The binder covers a largely helical surface of gamma-glutamylcyclotransferase from a Gammaproteobacteria bacterium, where hydrophobic side chains lie among charged ones. It is a 72-residue minibinder with two helices and a tail. Nothing here is measured: every structure and effect is a prediction.

Target: MSKLLYFAYGSNMSMPRLTSRVPSARAITSAKLVGHNFTFHKISITGSGKCHIACTNNPDDIVWGIVFEILAIEKILLDEKEDLGRGYNVKQVSVSGKNGEIISAFTYYGLVLESSLKPFIWYKEHVLRGAEEHDLPPDYIKVIQAFKSIPDPDKKIHEHELSIYRQQIKRLA

Starting binder: QSESVRELDALLQEAYARTRARMLEVLRAERAERERAGAGRGGRTRDDEVIDAVIALLEDMARHPDDPPSDQ

Predicted complex (target, then binder):
């Protein structure tokens, strides 16, 4: 079956989260996307901020993420989760892998942005756990940590979202 | 939200539903063919498991078409 390369820079970097949506997903390499800046400014139906990358064309602006291999038949699963055409759109990007190799992959970028938005704590946690899981640069992880986050008023959603990590309690130490 | 934006949204949802239905048809046919071809070899491959999981996810999405997107 044919395969695609997917550059994930947000909550989909978490393998427990990604494989629940995309069963075949396999991490290929950490990678950087030059000329882009990371934010939590993409709108959502809850009024919380979600991940976005803005093209800045500044070579000092770098987004770190993971290149995953997925089956081409699985892309619709991601497209629907990303609300393709309304929430996010898709583009092809060139990223630099761990060994300097140039990789062409598709990625999602936000369509409607609001710079005042804050992510929910559980959403930012997915991003941080994915970044740590794949050993992204510590200084980059600190940049993500520095974004302010807010509690989700729905405590059941918060607990449900993070429940996939309960079996990993030793990881917090 | 304008009438044009609402119409575009409806068209996108219809396209997703049609694509899901078509993909389910194709994947079910592929799975049936793989079962026929592999009946004597004594086991499922990893590709068989992934196809089954994708079918199950698409069926779940078809049953819950109004669930909100979870996003990036």
């Amino acid at each position: 079956m044919s395969k695609l390369l997917y550059f994930a820079y947000g909550s989909n970097m978490s393998m427990p989260r990604l494989t629940s949506r995309v069963p075949s997903a396999r991490a290929i390499t950490s990678a950087k996307l030059v000329g882009h800046n990371f934010t939590f400014h993409k709108i959502s139906i809850t009024g919380s901020g979600k991940c976005h990358i803005a093209c800045t064309n500044n070579p000092d602006d770098i987004v770190w993420g993971i290149v995953f291999e997925i089956l081409a038949i699985e892309k619709i699963l991601l497209d629907e989760k990303e609300d393709l055409g309304r929430g996010y759109n898709v583009k092809q990007v060139s990223v630099s892998g761990k060994n300097g190799e140039i990789i062409s992959a598709f990625t999602y970028y936000g369509l409607v942005l609001e710079s005042s938005l804050k992510p929910f704590i559980w959403y930012k946690e997915h991003v941080l756990r994915g970044a740590e899981e794949h050993d992204l640069p510590p200084d980059y992880i600190k940049v993500i940590q520095a974004f302010k986050s807010i509690p989700d008023p729905d405590k059941k959603i918060h607990e449900h979202e993070l429940s996939i990590y309960r079996q990993q309690i030793k990881r917090l130490a | 939200q304008s009438e044009s934006v609402r119409e575009l949204d409806a068209l996108l949802q219809e396209a997703y539903a049609r694509t899901r239905a078509r993909m389910l048809e194709v994947l079910r046919a592929e799975r049936a063919e793989r079962e026929r071809a592999g009946a004597g070899r004594g086991g499922r491959t990893r590709d068989d498991e992934v196809i089954d999981a994708v079918i199950a996810l698409l069926e779940d999405m078809a049953r819950h078409p109004d669930d909100p997107p979870s996003d990036q």

Each variant changes the baseline, the best binder so far, and is compared with it.

Rate L27Y/A53F for predicted binding: helps, hurts, or neutral?

Result: Hurts. In the baseline, L27 rests on target I73 and A53 on target P23. Aromatic rings may crowd these spots, but the variant has no reliable pose to confirm it.

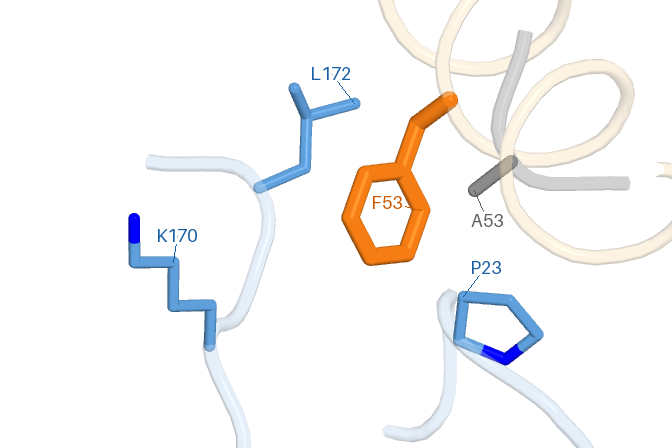
A53F near target P23, K170 and L172, with old side chains gray, new ones orange and target residues blue. Only one of the repeated predictions is pictured each time, with dashes for its possible hydrogen bonds; the text follows the consensus of the predictions, so the two can differ.

Does the Y16M/R20N/D47L variant improve predicted binding?

Result: No, a regression, and its placement is uncertain. It gives up Y16's hydrogen bond to the target's L84 backbone and R20's salt bridge with target E80, plausibly useful anchors. D47 only grazed target M1.

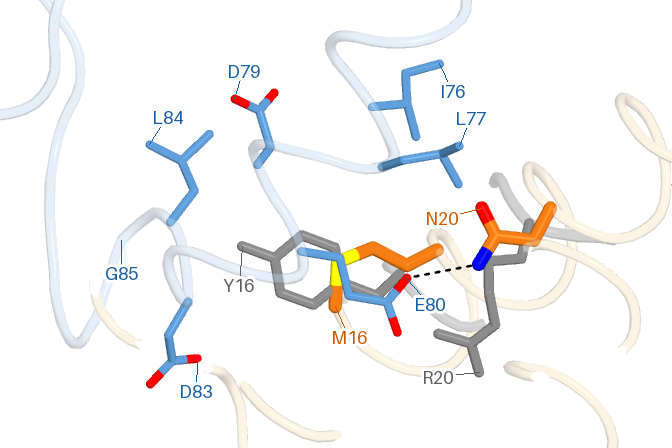
Y16M and R20N near target I76, E80 and L84.

Is the Y16H/S70E/Q72Y variant a predicted improvement over the baseline?

Result: No, it's on par. H16 keeps the bond to target L84 and adds one to E80. E70 pairs with target R21 but approaches the like-charged E161, while Y72 trades glutamine's hydrogen bonds for packing. Gains and losses may cancel.

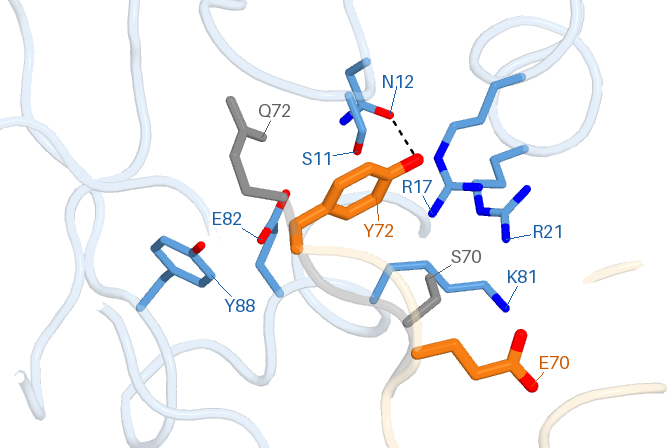
Q72Y and S70E near target N12, R21, E82 and Y88.

Is this binder's predicted affinity improved by Y16R/A53F?

Result: It appears not; it holds level. R16 still bonds to the target's L84 backbone and pairs with D83, though close to the positive R86. F53 reaches target L77 as well as P23, so a ring can fit here.

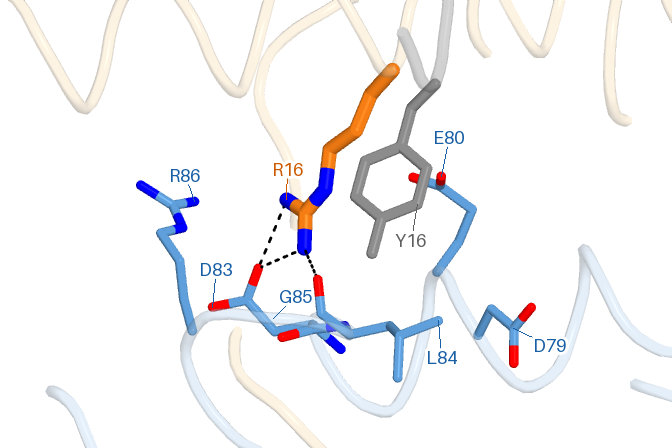
Y16R near target D83, L84 and R86.

Rate Q13R/V54I for predicted binding: helps, hurts, or neutral?

Result: Helps greatly, and becomes the baseline. Q13 brushed target D83 and R86, whereas R13 has no lasting partner. I54 meets target P23 and E74 as valine did, perhaps filling the space better. The first helix gains packing on target I76 and L77, while Y16 loses its hydrogen bond. Neither change can be credited alone.

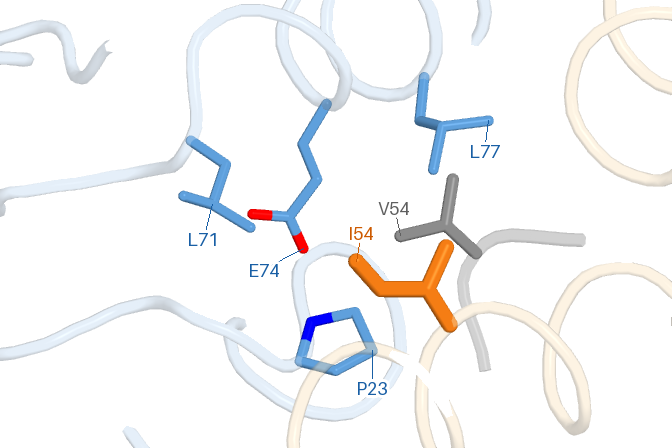
V54I near target P23, E74 and L77.

Does the D9P/D71E/Q72E variant improve predicted binding?

Result: No; it is neither better nor worse. P9 replaces a salt bridge to target R86 with packing. E71 retains aspartate's pairing with target K42, and E72 bonds to target S11 and N12 but sits near the acidic E82.

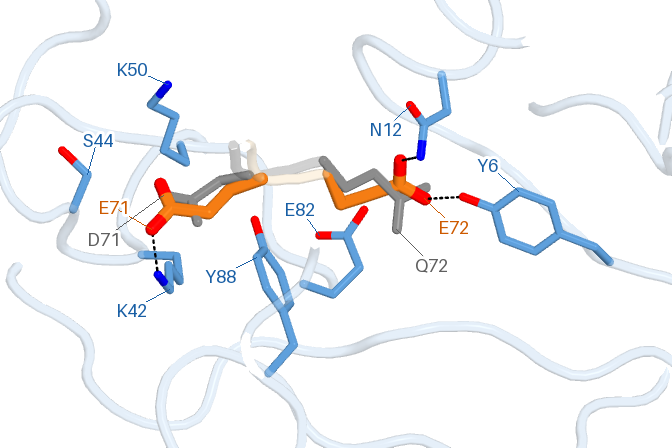
Q72E and D71E near target N12, K42 and E82.

Is the D9E/L12F variant a predicted improvement over the baseline?

Result: No, it's on par. E9 lets go of the salt bridge with target R86, and F12 leans on that arginine as leucine did. The bridge seems dispensable here.

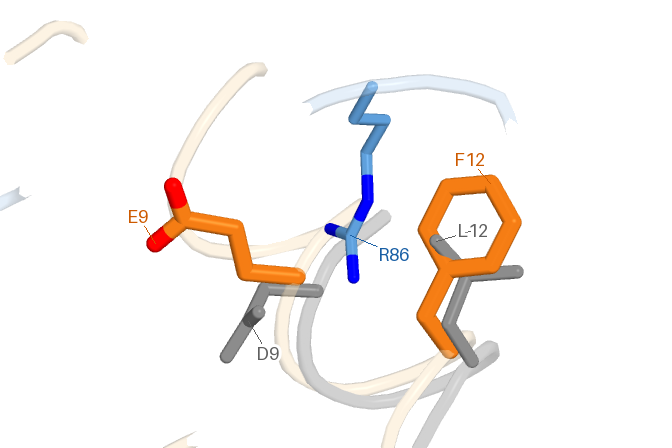
D9E and L12F beside target R86.

Is this binder's predicted affinity improved by I51W/P68E/D71M?

Result: It appears not; it worsens sharply. W51 still touches target M1, and E68 forms new salt bridges with target R21 and K81. But M71 cannot keep aspartate's bridge to target K42, and the first helix loses packing on target L77, which may outweigh the new pairs.

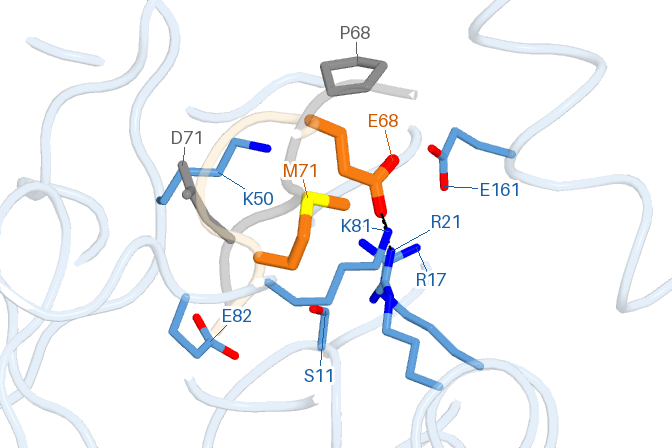
D71M and P68E near target S11, R21 and K81.

Rate D9Q/L57R for predicted binding: helps, hurts, or neutral?

Result: Hurts badly, leaving no dependable pose. D9's bridge to target R86 has been lost before without cost, so suspicion falls on position 57. Leucine lay against target R21 and P23, where another positive charge is probably unwelcome.

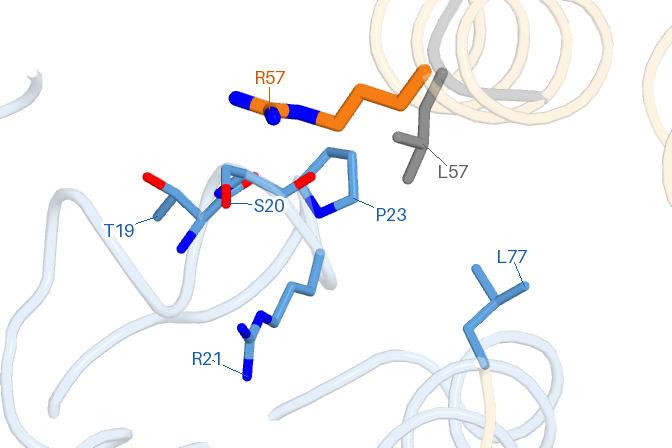
L57R near target R21 and P23, with the variant laid onto the earlier pose.

Does the V50Q/Q72H variant improve predicted binding?

Result: No; it is about equal. Q50 keeps valine's contact with target S24 and adds a backbone hydrogen bond. H72 gives up bonds to target Y6, E82 and Y123 to rest on D83, suggesting that the tail's tip is adaptable.

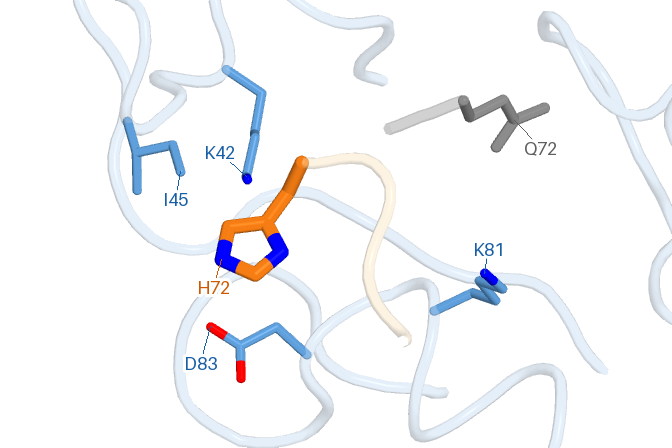
Q72H near target K81 and D83, with the old binder laid onto the new pose.

Is the L12I/Y16P variant a predicted improvement over the baseline?

Result: No, it's a step backward. I12 loses leucine's hold on target R86, and P16 scarcely reaches target E80, where tyrosine covered both it and I76. Proline may also distort the helix.

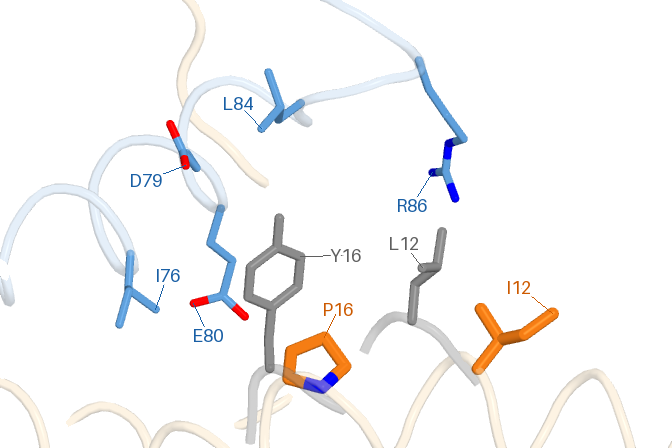
Y16P and L12I near target I76, E80 and R86.

Is this binder's predicted affinity improved by I51L/L57N?

Result: It appears not; it worsens. L51 slips off target M1, and N57 exchanges packing on target R21 and P23 for a hydrogen bond to R21's backbone. That bond probably cannot repay the lost hydrophobic contact.

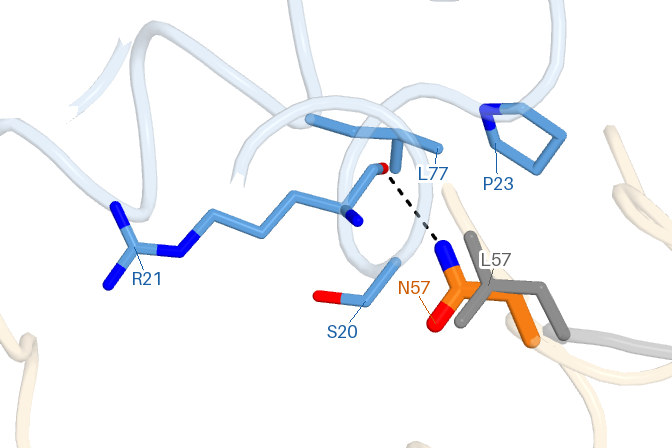
L57N near target R21 and P23.

Rate Y16H/A53L for predicted binding: helps, hurts, or neutral?

Result: Hurts badly. H16 bonds to target E80 and L84 but leaves I76, while L53 stays on target P23. Histidine was tolerated in an earlier variant; this time R20 and M23 lose their packing on target L77, a possible cause.

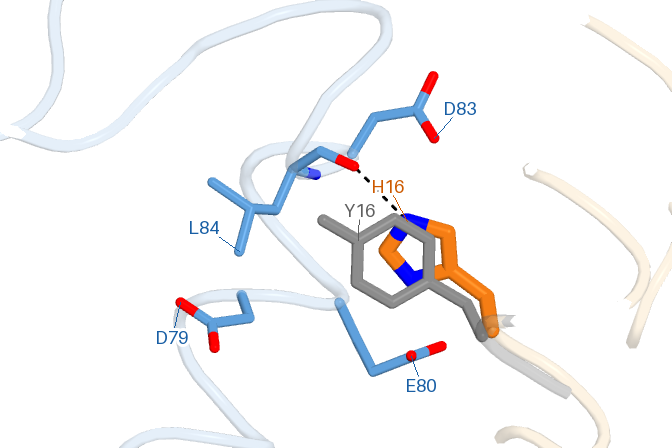
Y16H near target E80, D83 and L84, with the old binder laid onto the new pose.

Does the Y16F/R46H/V50S variant improve predicted binding?

Result: Yes, an improvement, and all three changes carry forward. F16 keeps tyrosine's contact with target E80, though not I76. H46 bonds to the target's S24 backbone, where arginine had no steady partner, and S50 stays against S24. The gain may also come from L27 and E30 reaching target M1 and D47 pairing with target K3.

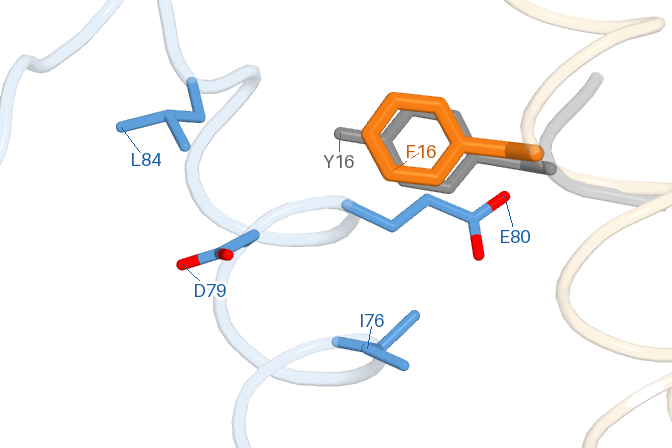
Y16F near target I76, D79 and E80.

Is the L12Y/T19L variant a predicted improvement over the baseline?

Result: Yes, an improvement, and the new baseline. Y12 preserves the packing on target R86 and adds a hydrogen bond to the L84 backbone, which leucine cannot offer. L19 gives target I76 a more hydrophobic partner than threonine, and F16 now touches I76 too. Either change could be responsible.

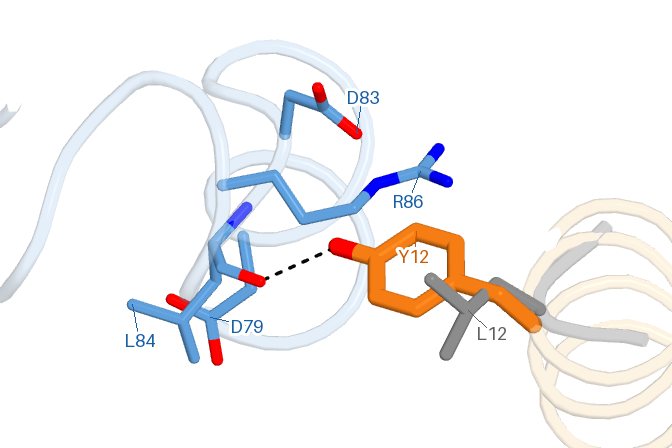
L12Y near target L84 and R86.

Is this binder's predicted affinity improved by Y12S/L58A?

Result: It appears not; it worsens. S12 touches target R86 but no longer bonds to L84, probably being too short. A58 contacts target L77, which leucine only skimmed, yet F16 and L19 both come off target I76.

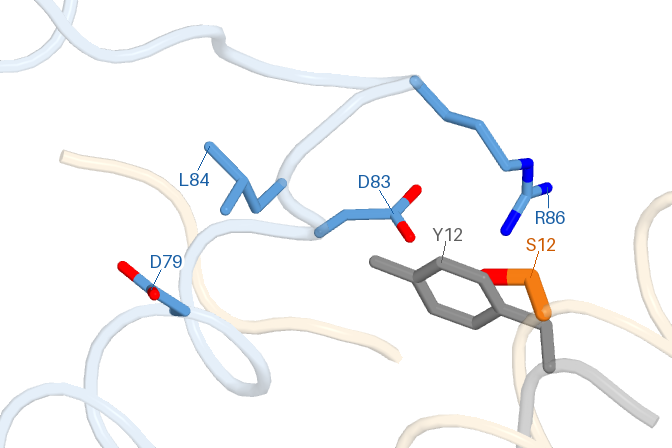
Y12S near target L84 and R86.

Rate R13A/L19W/H46R for predicted binding: helps, hurts, or neutral?

Result: Hurts badly, although A13 removes a positive charge near target R86. R46 loses histidine's bond to target S24 and faces the like-charged R26. W19 spans target I76 and L77, but its bulk may displace neighbors: F16 leaves I76, and Y12 loses its hydrogen bond.

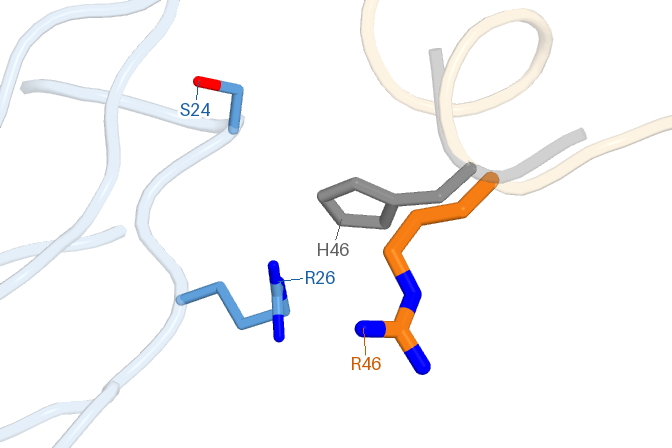
H46R near target S24 and R26.

Does the F16A/I51L variant improve predicted binding?

Result: No, a large regression. Phenylalanine covered target I76, D79 and E80, whereas alanine hardly reaches E80. L51 loosens the contact with target M1, and Y12's bond to target L84 disappears. The missing ring is a likely contributor.

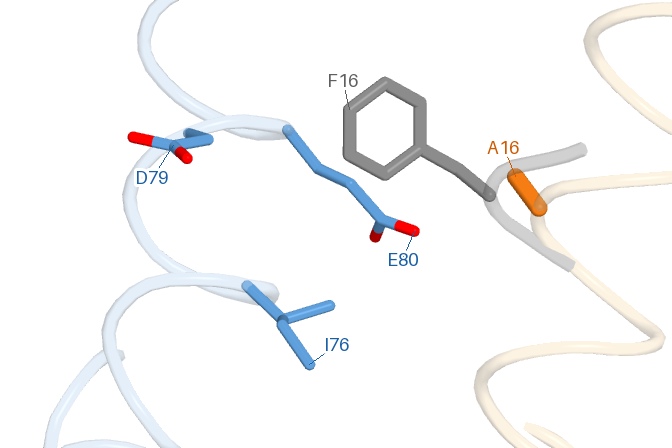
F16A near target I76, D79 and E80.

The best design combines Q13R/V54I, Y16F/R46H/V50S and L12Y/T19L. It has a confidently modelled interface and is predicted to bind far better than the start.

Final binder: QSESVRELDALYREAFARLRARMLEVLRAERAERERAGAGRGGRTHDDESIDAIIALLEDMARHPDDPPSDQ

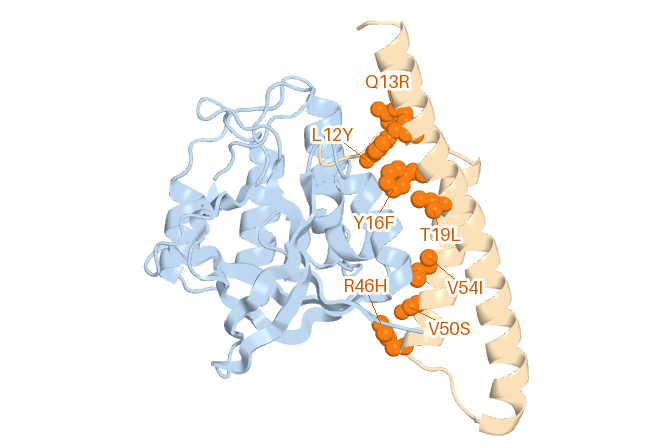
The final complex, with the target pale blue, the binder pale orange and side chains that differ from the start as orange spheres.

What does this target want? The predictions favor hydrophobic cover for target I73, I76 and L77, supplied by the binder's F16, L19, M23, V26 and L27. Alongside, binder R20 pairs with target E80, and a tyrosine at binder position 12 reaches both target R86 and the L84 backbone.

On the second helix, they favor aliphatic side chains, with I54 and L57 against target P23 and I51 against target M1. Polar H46 and S50 suit target S24, and acidic D47 complements target K3. Binder position 9 and the tail's tip appear more forgiving.

The predictions argue against alanine or proline at binder position 16, serine at 12, polar or charged replacements at 57, replacing I51, and trading helix packing for extra polar contacts. Because every variant combines changes, these single-position preferences remain inferences.